An antibody Fv against a Sphingomonas DUF6894 family protein

The target, a DUF6894 family protein from Sphingomonas, or possibly one domain of it: MPKFFMHLRDGTDEVLDHDGIEMPFESVAQAALKAARDCISGDVLEGRVELKYRIDVHDEDGDIVHTLPFSSAVAIVPG

The starting antibody Fv: VH: EVQLVESGGGLVQPGGSLRLSCAASEFTVEDYDMSWVRQAPGKGLEWVSVIMDDDIILYADSVKGRFTISRDNSKNTLYLQMNSLRAEDTGVYYCARLENGAMAYWGQGTLVTVSS VL: DIQMTQSPSSLSASVGDRVTITCQASQDILPFLNWYQQKPGKAPKLLIFDASKLQTGVPSRFSASGSGTDFTFTISSLQPEDIATYYCHQGIYIPWTFGQGTRLEIK

The predicted pose of the binder on its target:
């Protein structure tokens, strides 16, 4: 099982995944989507929605293999 | 309206260099992910490079080590420095602004011809 | 690399026809597929992002759907100005990749 690292980035700050997750490469897109939605739901519990972030997925060599903006992870429907 | 205007294309011999510019108006280049996409004559679109709003940079394997994407925020301009040019680099080069993971705004393109 | 395969490579249709183009990704890209239109001699224009979402200013005769590996783009009633090459594109796996294009002509 290859290992992937899901880092959270927003243009100024980053939160690094030091442990990584073993998964097949074909699962990376779904895992990134879940990670983004987990972050967004946590922010909602704190009373905010910040869509400036993205998930960058790195392989064991440190190369970015997948990137997902938070704005693609959810739909905001105005009231 | 959002505008992107590419320039700097031309005829160059193999092994030569060119620097492409993409002047942006009605938005600040540093606030968006910006990309270069190329199209060989009569062929499809090929992604070349992106610079993210936090200056993370990615390249297609075919240009890694030869091309450098950058921007000058004081001039609101995106650049592509192309070195060690090859015949297969011939094509129209477009700059684009990303939005929601898609290239939402495109320039008109600038032609690069690499020929002996 | 994620290969994006469009079908058909070219087609001719009459004004008023319903036109359907498909795109197949070599692996699951969820709904993260985009469609672009490129008229002869012009830059590409984004029509649809995230499989089904219509870009601002795009006429409602354009629509698309799909998820996973199989995606469909539809023009409900073909107009003369729709003569173009259409490209699908995925922008989540590096490197980002486009389909080979579908050239649409009027009969």

The site centers on a target strand running from Val65 to Pro69, with Ile64 just before it and Ser71 and Ser72 just after. VL pairs with this strand and also meets a helical stretch from Phe25 to Leu33, while VH faces Arg9 and Arg54.

Every structure and binding effect here is computed, and none is measured. Numbering runs sequentially along each chain, and antibody residues are marked VH or VL. We compare each variant with the parent, the best design so far.

We begin with VH M52F and VL I92V together. VH Met52 lies against the target's Arg54, while VL Ile92 touches His66 and makes a backbone hydrogen bond with Thr67. The result is a large predicted gain, and this becomes the parent. The phenylalanine reaches Thr67 as well as Arg54, the valine keeps the isoleucine's contacts, and VL Asp50 now meets Ser72. This variant alone cannot tell us which mutation helps.

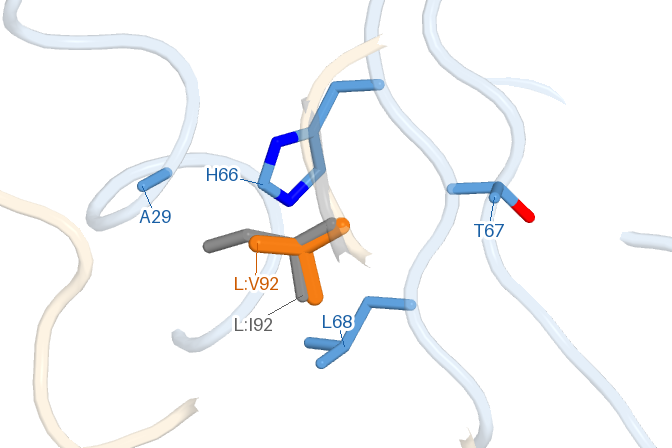
VL I92V beside target Ala29, His66, Thr67 and Leu68, with the old side chain gray, the new one orange and the target's residues blue. These views use one predicted model apiece and draw its polar contacts as dashes; only those that persist from model to model count as bonds in the text.

Next comes VL Y93P, in CDR-L3. The tyrosine sits among the target's Phe25, Val28, Ala29 and His66, and hydrogen-bonds to the backbone of Ala29. We get a large predicted loss, and the complex can no longer be modelled reliably. Proline lacks both the aromatic ring and the hydroxyl, and it may also distort a loop that pairs with the target's strand.

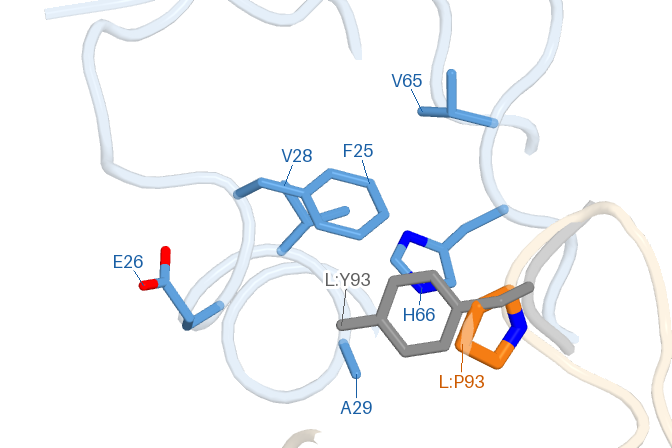
VL Y93P with target Phe25, Val28, Ala29 and His66.

VH I57K changes a CDR-H2 residue that has no consistent contact with the target. Predicted binding is essentially unchanged, and we keep the parent. The lysine finds no lasting partner either, which probably explains why a charge is tolerated here.

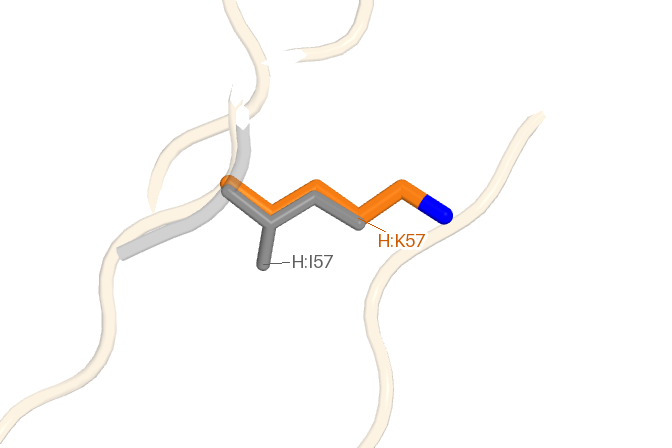
VH I57K, with no target residue near enough to draw.

Now take VL I94Y with VL W96S. VL Ile94 rests against Ile64 and Val65, sharing a backbone hydrogen bond with the latter, and VL Trp96 touches Thr67. The pair brings a large predicted loss, with no trustworthy placement of the antibody. The tyrosine might crowd the strand, or the serine might leave a cavity, but we cannot separate the two.

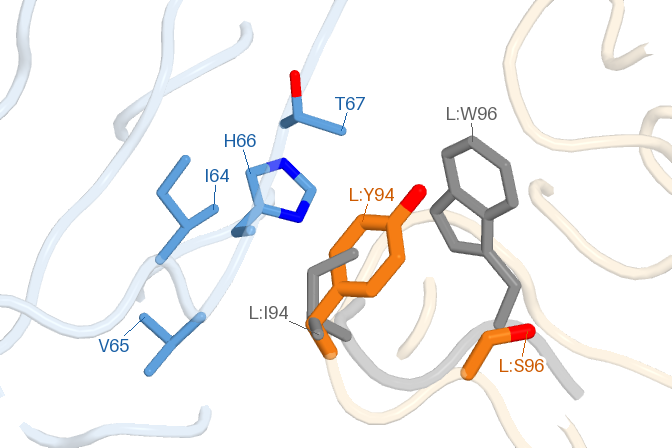
VL I94Y and W96S along target Ile64, Val65, His66 and Thr67.

Another variant combines VH F52D with VL I94V, replacing the ring against Arg54 and Thr67 and trimming the side chain beside Ile64 and Val65. The predicted loss is large, and the binding geometry is left uncertain. An aspartate near an arginine may look attractive, but both mutations remove nonpolar surface, and either could be responsible.

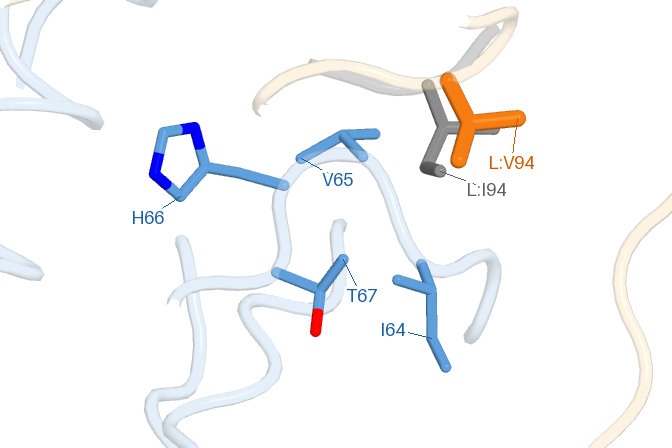
VL I94V, laid onto the earlier design's pose, beside target Ile64, Val65, His66 and Thr67.

In CDR-H3, VH G101T adds a side chain where glycine only grazes Pro69 and Ser72. This gives a predicted gain and becomes the parent. The threonine settles against Pro69, although VH Asn100 loses its backbone hydrogen bond to Ser72 and VL Asp50 loses its packing there. Filling the space beside the proline ring apparently outweighs those costs.

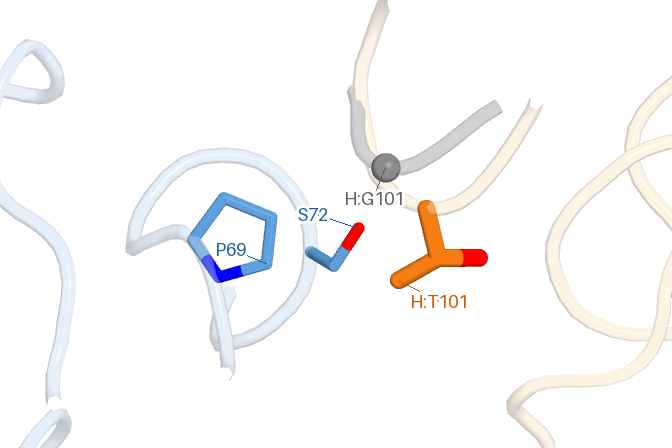
VH G101T near target Pro69 and Ser72.

VH I56V takes one carbon from a CDR-H2 side chain that leans on Arg9. We see a predicted gain, and the mutation is carried forward. The valine only brushes Arg9, Arg54 and Ile64. Meanwhile VH Asp54 gives up its contact with Gly11 and adds a salt bridge with Arg9 to the one it has with Arg54. The smaller neighbor plausibly leaves room for those charges to meet.

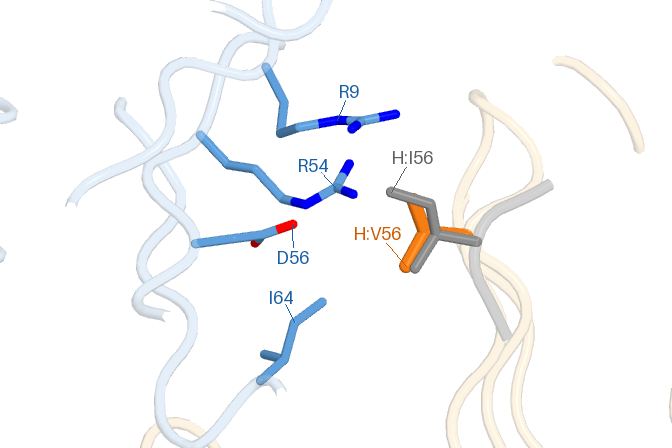
VH I56V among target Arg9, Arg54, Asp56 and Ile64.

VH D54Q and VL L30Y then arrive together. VH Asp54 bridges the arginines, and VL Leu30, in CDR-L1, lies on the helix at Ala29, Gln30 and Leu33. The outcome is a large predicted loss. The glutamine holds no stable contact and the tyrosine keeps only Leu33, although VH Asp53 picks up a salt bridge with Arg54. Lost charge and a poorer fit to the helix could each contribute.

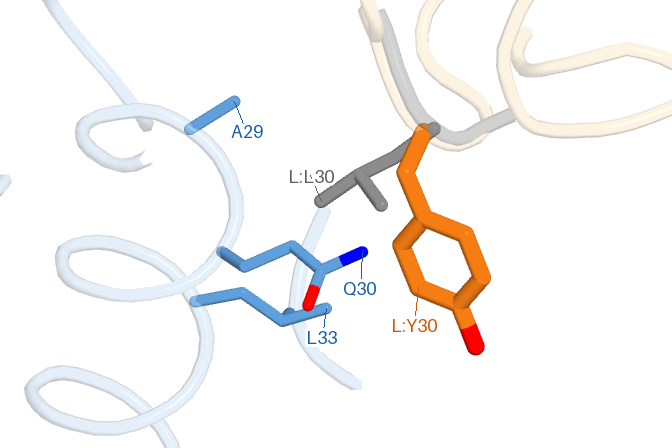
VL L30Y against target Ala29, Gln30 and Leu33.

VH L58G removes the CDR-H2 side chain that covers Ile64. A large predicted loss follows. Glycine hardly reaches Ile64, and new contacts nearby do not compensate: VH Phe52 with Ile64, VH Asp53 with Arg54, and VH Asp54 with Gly11. The leucine probably matters because it buries a hydrophobic target side chain.

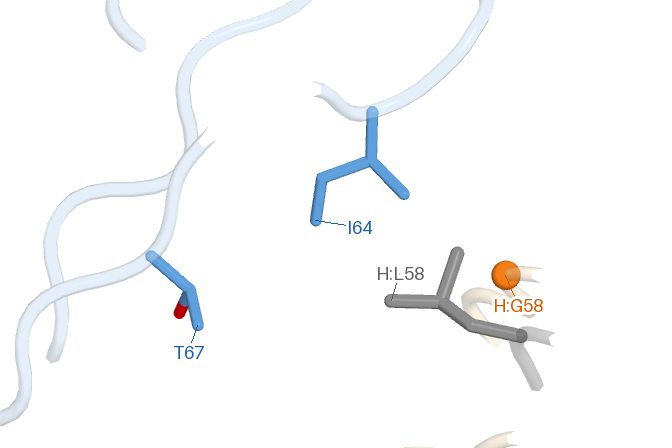
VH L58G near target Ile64 and Thr67.

With VL Y93I we return to the tyrosine between the helix and His66. The predicted loss is large. Isoleucine retains only Phe25, and the hydrogen bond to Ala29 is gone. Together with the proline result, this suggests that hydrophobicity is not enough, and that the position needs tyrosine's reach, its hydroxyl, or both.

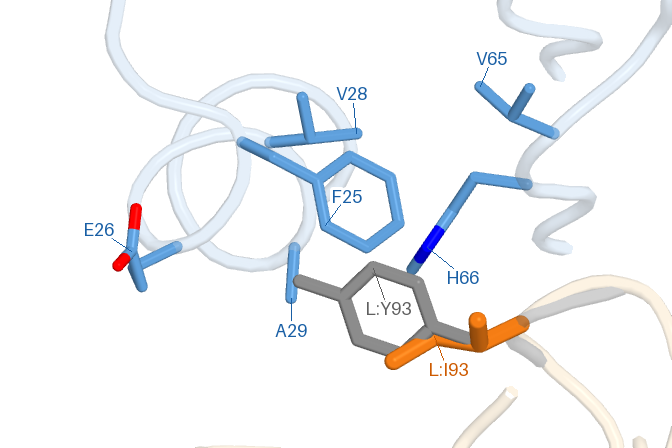
VL Y93I with target Phe25, Val28, Ala29 and His66.

VH N100P replaces the CDR-H3 asparagine that hydrogen-bonds to Ser71. This variant shows a predicted loss. The proline touches Pro69 instead, and a hydrogen bond that VL Asp50 makes to Ser72 in the parent also disappears. The serines seem to favor polar partners, though proline's rigid backbone could play a part.

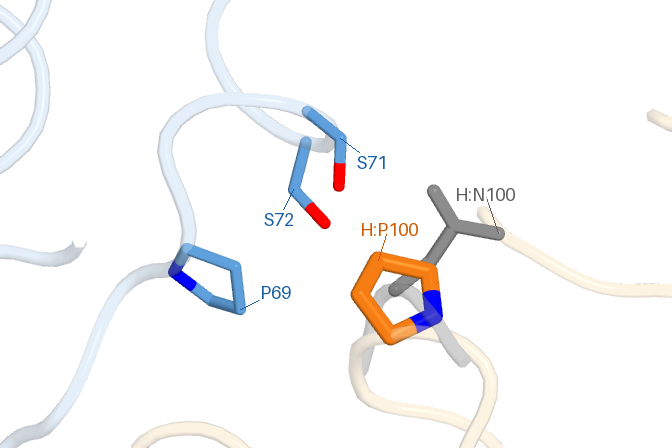
VH N100P beside target Pro69, Ser71 and Ser72.

Consider VH D54P with VL G91A. The aspartate pairs with Arg9 and Arg54, while the glycine sits at the fringe of Thr67. Together they give a large predicted loss. The proline meets only Gly11, and the alanine stays marginal to Thr67. Contacts shift elsewhere too, with VH Thr101 leaving Pro69 and VL Asp50 losing its bond to Ser72. The missing salt bridges are a likely cause, but the alanine may share the blame.

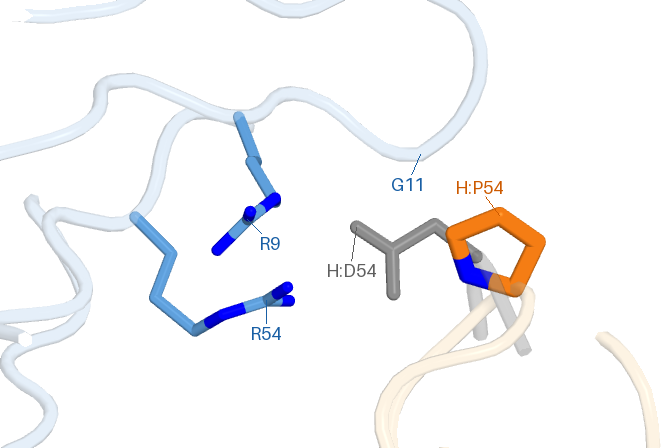
VH D54P with target Arg9, Gly11 and Arg54.

VH F52M restores the original methionine where phenylalanine contacts Arg54 and Thr67. The prediction shows no real change, so the parent keeps phenylalanine. In this background methionine reaches both target residues, so an aromatic ring seems unnecessary. That hints that VL I92V supplied much of the first predicted gain, although the design has changed since then and the valine's contacts do not explain it.

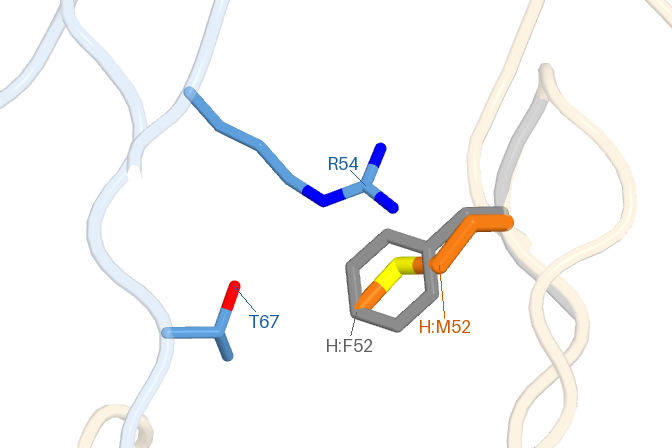
VH F52M beside target Arg54 and Thr67.

VH V56W puts a bulky ring where valine lightly touches Arg9, Arg54 and Ile64. It produces a large predicted loss. Tryptophan makes firmer contact, with Arg9, His58 and Ile64, but VH Asp54 loses its salt bridge to Arg9 and VL Asp50 its bond to Ser72. Valine outperforms both isoleucine and tryptophan, which suggests that extra bulk here disturbs the neighboring charge pairing.

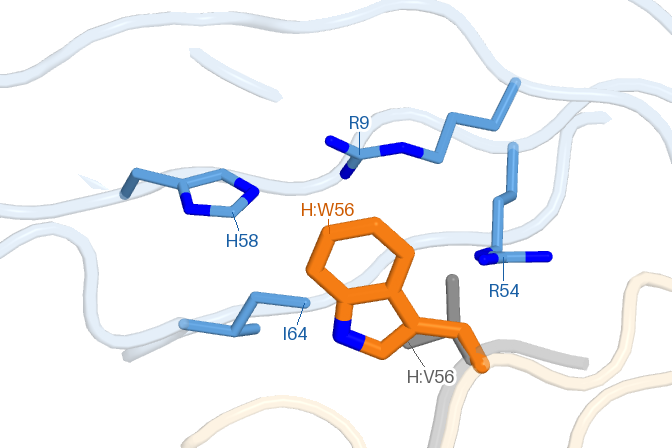
VH V56W among target Arg9, Arg54, His58 and Ile64.

VL L30K changes the leucine lying on Ala29, Gln30 and Leu33. Here we find a large predicted loss. Lysine keeps Ala29 and Gln30 but lets go of Leu33, and across the interface VH Asp54 trades Arg9 for Gly11. A flexible, charged side chain is probably a poor cover for this largely nonpolar patch.

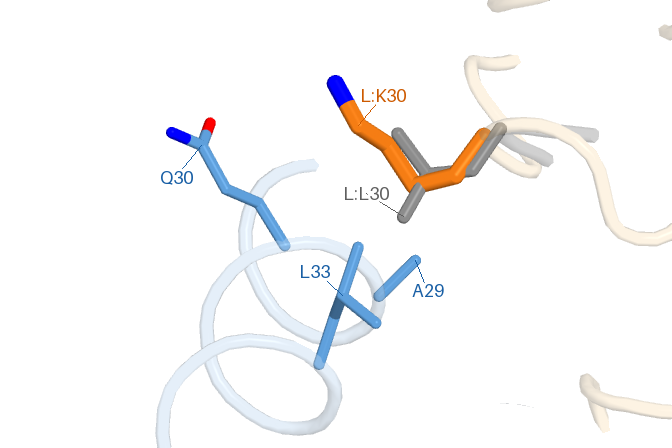
VL L30K against target Ala29, Gln30 and Leu33.

VH F52L offers another hydrophobic residue in place of the ring against Arg54 and Thr67. The variant shows a large predicted loss. Leucine keeps Arg54 but misses Thr67, and the salt bridge from VH Asp54 to Arg9 is lost. Since methionine is tolerated, shape seems to matter: the shorter, branched leucine may not span the same space.

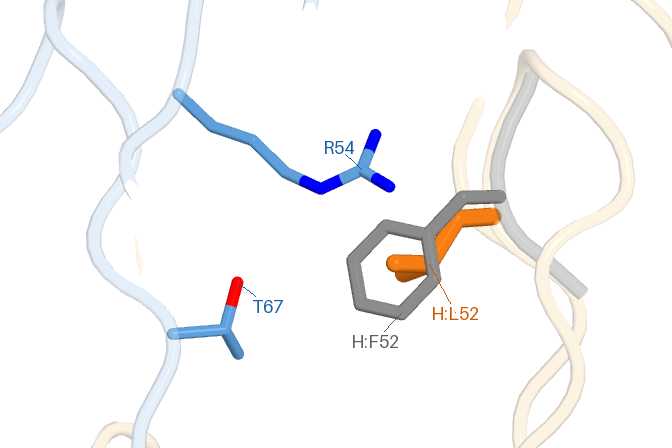
VH F52L beside target Arg54 and Thr67.

VH L58D swaps the leucine over Ile64 for a charged side chain of similar shape. The result is a large predicted loss. Aspartate makes only glancing contact with Ile64, and VH Asp54 loses Arg9, while VH Val56 closes in on that arginine and VH Thr101 gains a backbone hydrogen bond to Ser72. As with glycine, the likely problem is that Ile64 has lost its nonpolar partner.

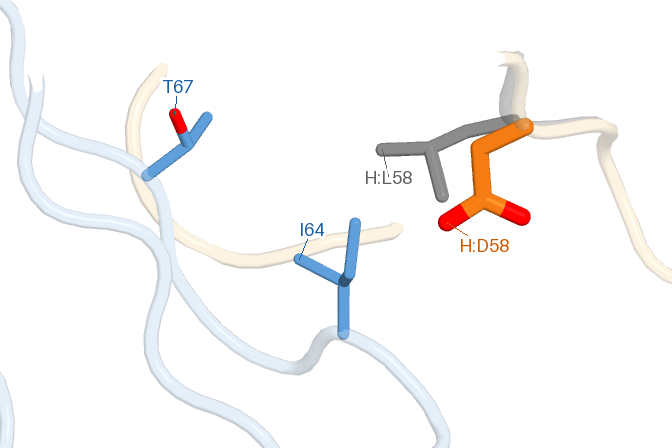
VH L58D near target Ile64 and Thr67.

The best design overall is therefore the parent carrying VH M52F, I56V and G101T with VL I92V. It shows a large predicted gain over the start, and its interface is modelled with confidence.

Its sequence: VH: EVQLVESGGGLVQPGGSLRLSCAASEFTVEDYDMSWVRQAPGKGLEWVSVIFDDDVILYADSVKGRFTISRDNSKNTLYLQMNSLRAEDTGVYYCARLENTAMAYWGQGTLVTVSS VL: DIQMTQSPSSLSASVGDRVTITCQASQDILPFLNWYQQKPGKAPKLLIFDASKLQTGVPSRFSASGSGTDFTFTISSLQPEDIATYYCHQGVYIPWTFGQGTRLEIK

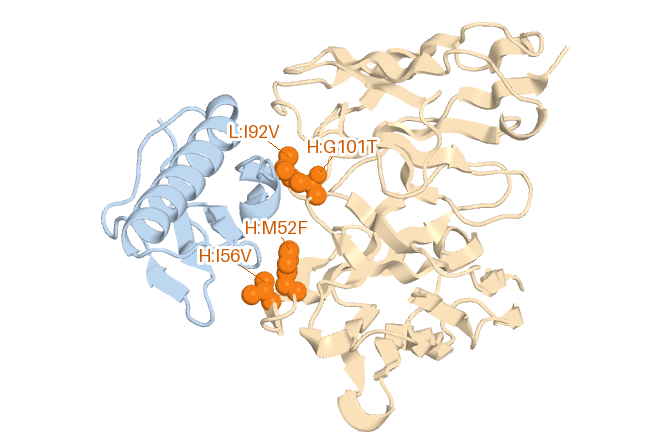
The whole final complex, with the target pale blue, the antibody pale orange and the side chains that differ from the start as orange spheres.

So what does this target want? On the VL side, the predictions favor tyrosine at 93, reaching between the helix and His66 and bonding to Ala29, and leucine at 30 to cover Leu33. VL Val92 and Ile94 pair through their backbones with the target's strand, although neither position is tested alone.

On the VH side, they favor phenylalanine or methionine at 52 across Arg54 and Thr67, leucine at 58 over Ile64, a polar asparagine at 100 for Ser71, and threonine at 101 against Pro69. A small valine at 56 suits its neighbor VH Asp54, whose charge appears useful against Arg9 and Arg54, though it is only ever changed alongside another residue. VH position 57 tolerates lysine.

The predictions argue against bulk at VH 56, leucine at VH 52, glycine or aspartate at VH 58, lysine at VL 30, isoleucine at VL 93, and proline at VL 93 or VH 100. Overall, they favor well-fitted nonpolar side chains on the helix and strand, with polar partners and enough room for the arginines and serines.